The target is a cyclic nucleotide-binding domain-containing protein from Myroides.

Target sequence: MADLIQELQDSLCLSKKDSLLASTYFKRVVYPKGTYLQEIGSPCNKLYFLVQGNIRIFNLVKAKEITQWISIPGYFVTNLSAWLFDYPNTWNLQALNEIVVYEITKTDYASLPQVISNWYQKERFFIGHCFLQMESRINQFLSLNSEERYLAFCKEHLFLFNEVPHQYIASLLGMTSETLSRLRNTRAKQ

Starting minibinder: GGIEVEFYDYDSDEENLAAEYSEPRILSEKDENASITLAMKKGESAEQLVDRVRAILKEKGWLRAKVKVVVRILLPASAKDQRAAFAPLAKEQ

All structures and binding effects here are computed rather than measured.

## Mutant 1: R25V/T37N

The binder's Arg25 and Thr37 sit on strands 2 and 3. The starting design cannot be placed reliably on the target, so their contacts are unknown. With R25V/T37N, the modelled complex seems more loosely bound. Its placement is also uncertain, leaving no structural explanation, and the start remains the current lead.

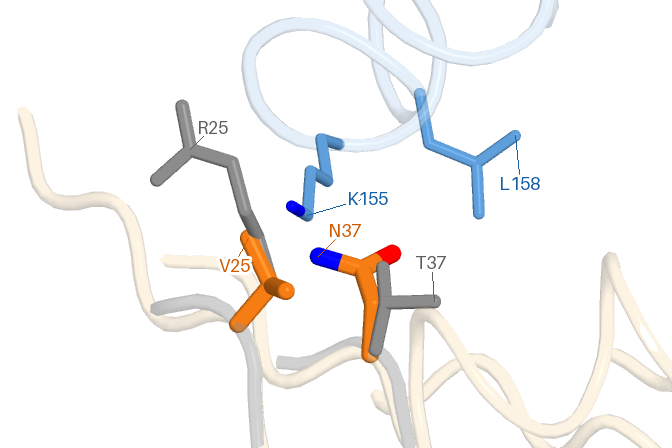
R25V/T37N near target Lys155 and Leu158, with the old binder overlaid on the new pose, old side chains gray, new ones orange and target residues blue. These views use one predicted model apiece and draw its polar contacts as dashes; the text goes by what most predictions agree on, which may be fewer bonds.

## Mutant 2: E4D/E29Y

Binder Glu4 on strand 1 shortens, and Glu29 on strand 2 becomes aromatic; neither has known partners. The predicted effect is unfavorable for binding. No dependable pose emerges to show why.

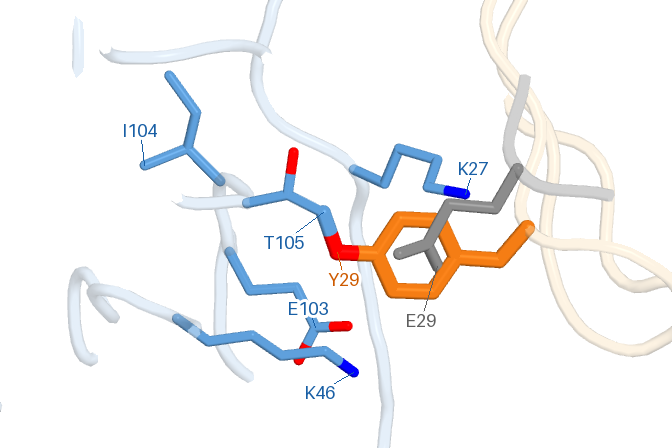
E29Y with target Lys27, Lys46 and Glu103.

## Mutant 3: E6W/R25M

Hydrophobic side chains replace binder Glu6, on strand 1, and Arg25, both without assigned contacts. The E6W/R25M substitutions reduce predicted affinity for the target. The cause is again unclear, and the start is retained.

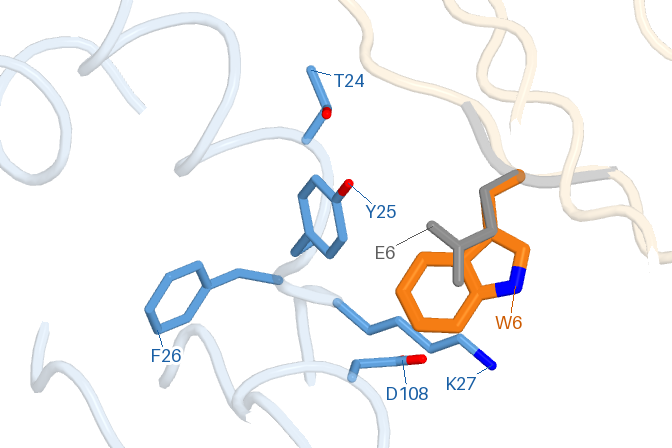
E6W with target Thr24, Tyr25 and Phe26.

## Mutant 4: V70Y/R72Y

Binder Val70 and Arg72, on strand 4 and with no established partners, both become tyrosine. Incorporating V70Y/R72Y is expected to boost affinity, and this mutant becomes the current lead.

A defined pose appears. Tyr70 rests against target Lys27, while Tyr72 contacts target Met1 and Thr24 and hydrogen-bonds to the backbone of Phe26. Tyrosine plausibly suits this patch because its ring covers surface while its hydroxyl satisfies exposed backbone, although neither mutation can be credited alone.

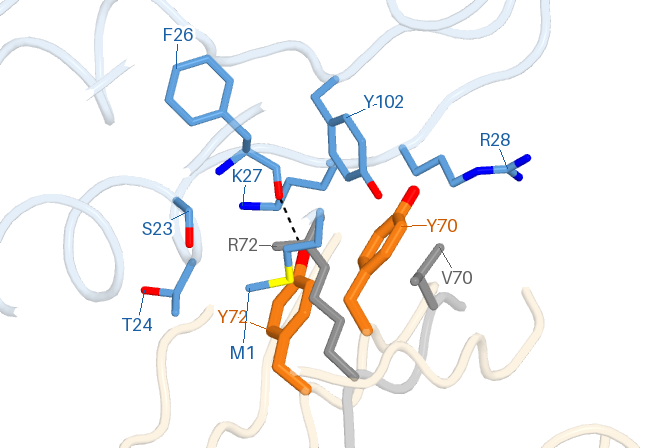
V70Y/R72Y with target Met1, Thr24, Phe26 and Lys27.

## Mutant 5: Y21W/Y72T

Binder Tyr21, on helix 1 against target Leu20, grows to tryptophan. Tyr72, which bonds to target Phe26, shrinks to threonine. Predicted binding is weakened relative to the current lead. The pose becomes uncertain, perhaps because threonine cannot reach as far as tyrosine, though the bulkier tryptophan may contribute.

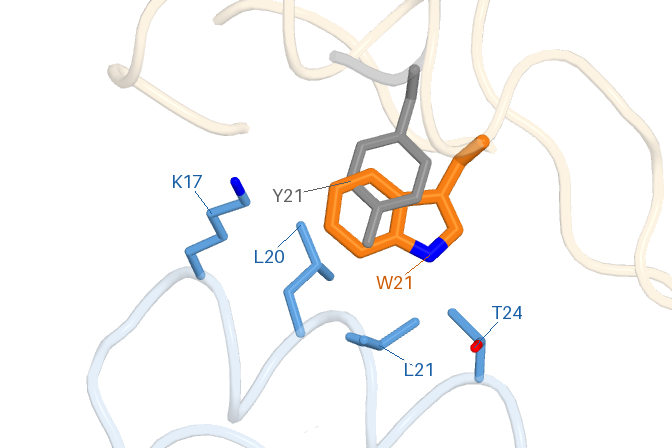
Y21W with target Lys17, Leu20, Leu21 and Thr24.

## Mutant 6: E14D/R25I

Binder Glu14, on helix 1, forms a salt bridge with target Lys16. Arg25 lies against target Leu21 and Tyr25, hydrogen-bonding to the latter. With E14D/R25I, the computed complex seems less tightly bound.

Asp14 preserves the salt bridge, but Ile25 only grazes target Leu21. Binder Glu6 also exchanges its salt bridge with target Arg28 for a hydrogen bond to the backbone of Met1. Losing arginine's reach and polar tip is a likely cost, consistent with the earlier valine and methionine mutants.

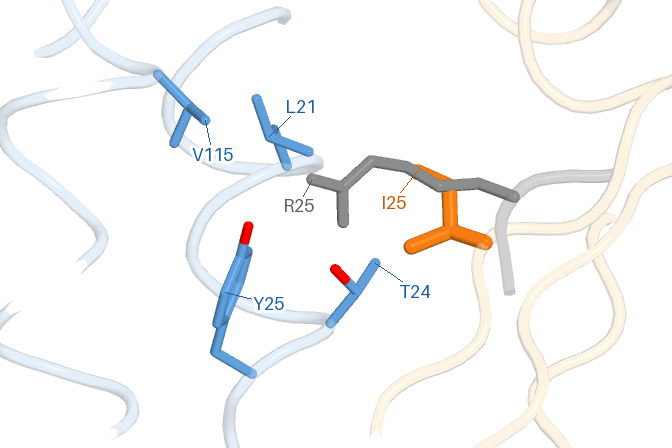
R25I with target Leu21, Thr24 and Tyr25.

## Mutant 7: E6P/N33G

Binder Glu6 pairs with target Arg28 and hydrogen-bonds to Tyr102, while binder Asn33, on strand 3, brushes target Lys27. The predicted effect of E6P/N33G is strongly unfavorable. No reliable pose remains. Proline lacks both glutamate's charge and the backbone NH used in strand pairing, and glycine adds flexibility, so sheet and interface may both suffer.

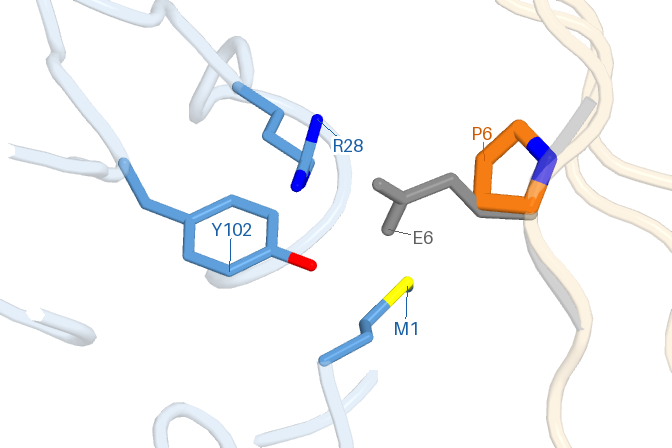
E6P with target Met1, Arg28 and Tyr102.

## Mutant 8: Y8F/Y72P

Binder Tyr8, on strand 1, contacts target Ile5, and binder Tyr72 meets target Met1, Thr24 and Phe26. The Y8F/Y72P substitutions sharply reduce predicted affinity, leaving the new contacts unresolved. Proline is the likelier cause, since it removes an aromatic ring and can distort strand 4, whereas Y8F removes only a hydroxyl.

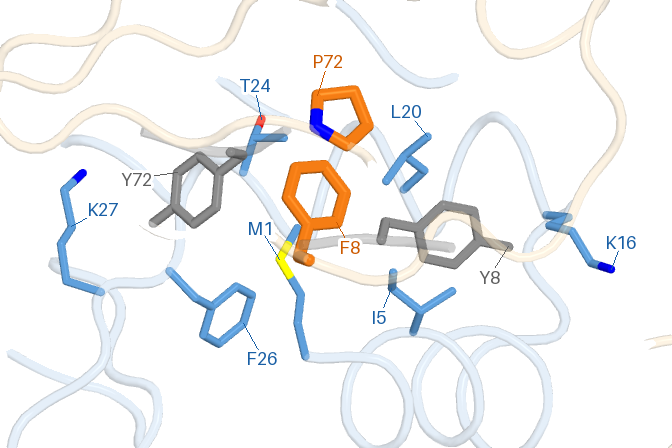
Y8F/Y72P with target Met1, Ile5, Thr24 and Phe26.

## Mutant 9: Y8Q/E20Y

Binder Tyr8 gives up the ring touching target Ile5, and Glu20, on helix 1, gives up the charge paired with target Lys17. Incorporating Y8Q/E20Y is expected to reduce affinity greatly. The binder has no clear placement, possibly because hydrophobic packing and a salt bridge are removed together.

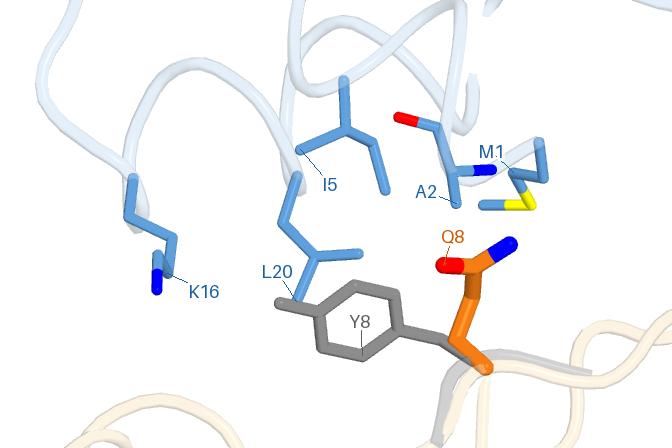
Y8Q with target Ile5, Lys16 and Leu20.

## Mutant 10: L27M/L74I

Binder Leu27, on strand 2, leans on target Tyr25, while Leu74, on strand 4, just reaches target Leu20. Predicted binding for L27M/L74I is much weaker than for the current lead, and the pose is unreliable. The contacts do not explain so large a loss from such conservative mutations.

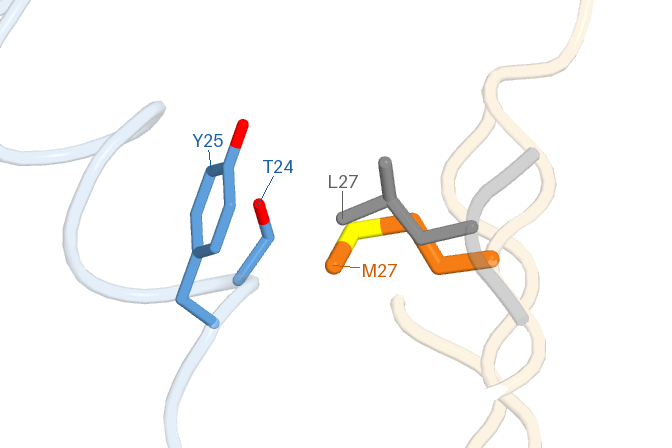
L27M with target Thr24 and Tyr25.

## Mutant 11: E14A/E29R

Binder Glu14 pairs with target Lys16, whereas binder Glu29 sits near a like charge, target Asp108. With E14A/E29R, the modelled complex seems far more loosely bound and lacks a settled geometry. Reversing a charge could relieve repulsion, but any benefit may be outweighed by the lost salt bridge or by placing arginine near target lysines.

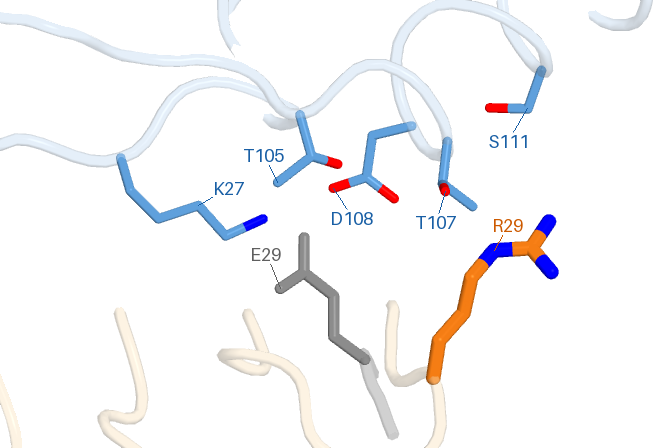
E29R with target Lys27, Thr105 and Asp108.

## Mutant 12: E29D/L74P

Binder Glu29, near target Asp108, shortens but stays negative. Leu74, at the edge of target Leu20, becomes proline. The predicted effect is strongly unfavorable, with no trustworthy pose. Because Leu74 makes so little contact, disruption of strand 4 is a reasonable guess, though Asp29 may share the blame.

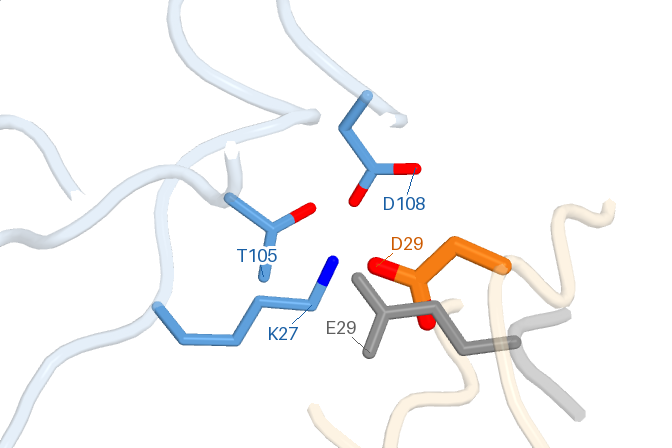
E29D with target Lys27, Thr105 and Asp108.

## Mutant 13: Y70E/Y72V

Binder Tyr70 and Tyr72 together cover target Met1, Thr24, Phe26 and Lys27. The Y70E/Y72V substitutions reduce predicted affinity, so V70Y/R72Y remains the current lead. The pose is again undefined, suggesting that a possible charge pair with target Lys27 cannot replace the rings and their hydrogen bond.

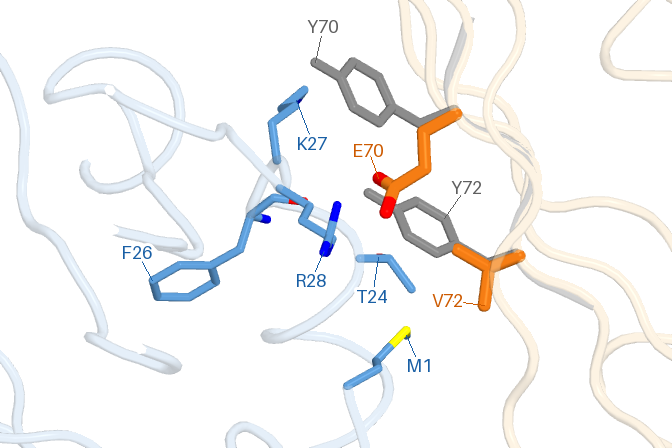
Y70E/Y72V with target Met1, Thr24, Phe26 and Lys27.

## Mutant 14: T37Y/Y70F

Binder Thr37, touching target Thr24, grows to tyrosine, while Tyr70, against target Lys27, loses its hydroxyl. Incorporating T37Y/Y70F is expected to boost affinity greatly, and both mutations join Tyr72 in the current lead.

The pose shifts. Tyr37 contacts target Met1 and Thr24 and hydrogen-bonds to the Phe26 backbone, the role binder Tyr72 held before. Phe70 settles against target Met1, Arg28 and Tyr102. Binder Tyr8 and Leu17 gain packing with target Lys16 and Leu21, respectively. Binder Glu6 leaves target Tyr102 and stops packing against Arg28, but bonds to the Met1 backbone. The gain probably reflects better aromatic coverage in this new arrangement, and cannot be assigned to either mutation.

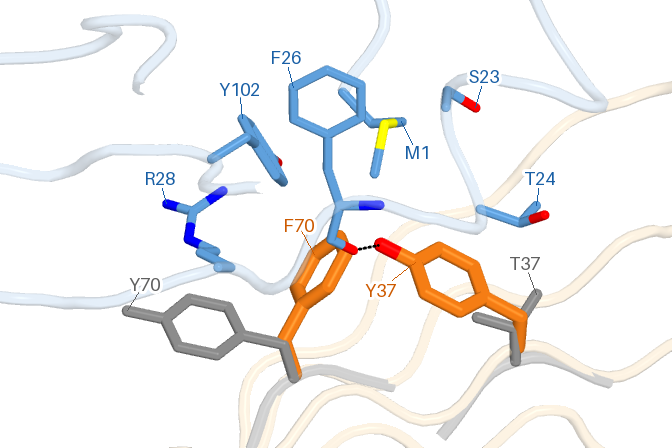
T37Y/Y70F with target Met1, Thr24, Phe26, Arg28 and Tyr102.

## Mutant 15: D13E/N33Y

Binder Asp13, on helix 1, skims target Lys17. Asn33 now touches target Val29 and hydrogen-bonds to the backbone of Val30. Predicted binding for D13E/N33Y falls far below that of the current lead. The pose is uncertain, but tyrosine may be too large to reproduce asparagine's close approach to the backbone.

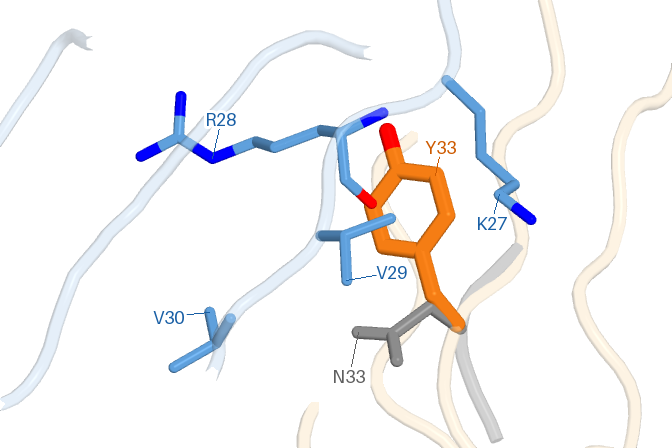
N33Y with target Val29 and Val30.

## Mutant 16: N33D/F70Y

Binder Asn33, bonded to target Val30, becomes acidic. Phe70, against target Met1, Arg28 and Tyr102, regains a hydroxyl. With N33D/F70Y, the modelled complex seems far more loosely bound, and neither mutation is kept.

No new contacts can be assigned. Aspartate lacks asparagine's side-chain hydrogen-bond donor, which may break the backbone link. Tyr70 was compatible with the earlier pose, so any penalty from its hydroxyl would probably be specific to the shifted one.

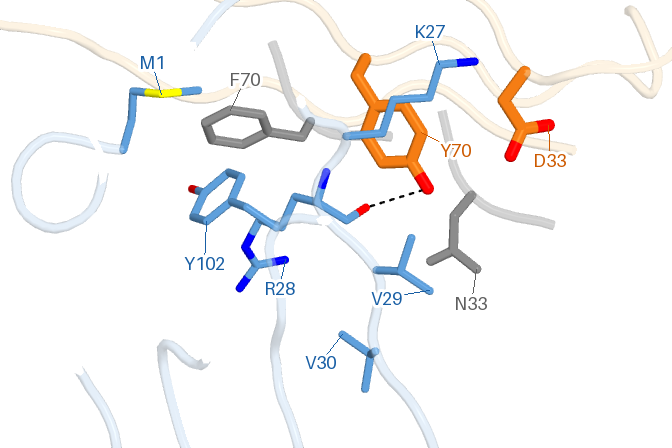
N33D/F70Y with target Met1, Arg28, Val30 and Tyr102.

## What the predictions favor

The best design is mutant 14, which carries T37Y/V70F/R72Y relative to the start and is predicted to bind far better.

Final sequence: GGIEVEFYDYDSDEENLAAEYSEPRILSEKDENASIYLAMKKGESAEQLVDRVRAILKEKGWLRAKVKVFVYILLPASAKDQRAAFAPLAKEQ

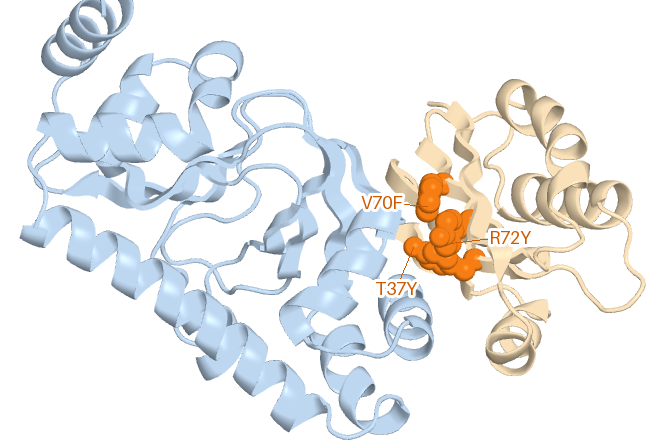
The final complex, with the target pale blue, the binder pale orange and side chains that differ from the start as orange spheres.

The predictions favor an aromatic cluster around target Met1: binder Tyr37, Phe70 and Tyr72, with a tyrosine hydroxyl reaching the backbone of target Phe26. Binder Tyr8, Leu17, Tyr21 and Leu27 extend the packing across target Ile5, Leu20, Leu21, Thr24 and Tyr25.

Around these, they favor well-matched polar groups. Binder position 33 suits a small amide that can bond to the backbone of target Val30. Position 25 suits arginine, which reaches target Asp108 and the Thr24 backbone. Binder Glu4 and Glu6 pair with target Arg28, and binder Glu29 with target Lys27 and Lys46, despite the target's nearby Glu103.

Since the mutations came in pairs, preferences at single positions remain inferences. The modelled results argue against prolines in the strands, removing interface rings, making position 25 hydrophobic, replacing Asn33, and stripping away acids that face the target's lysines and arginine.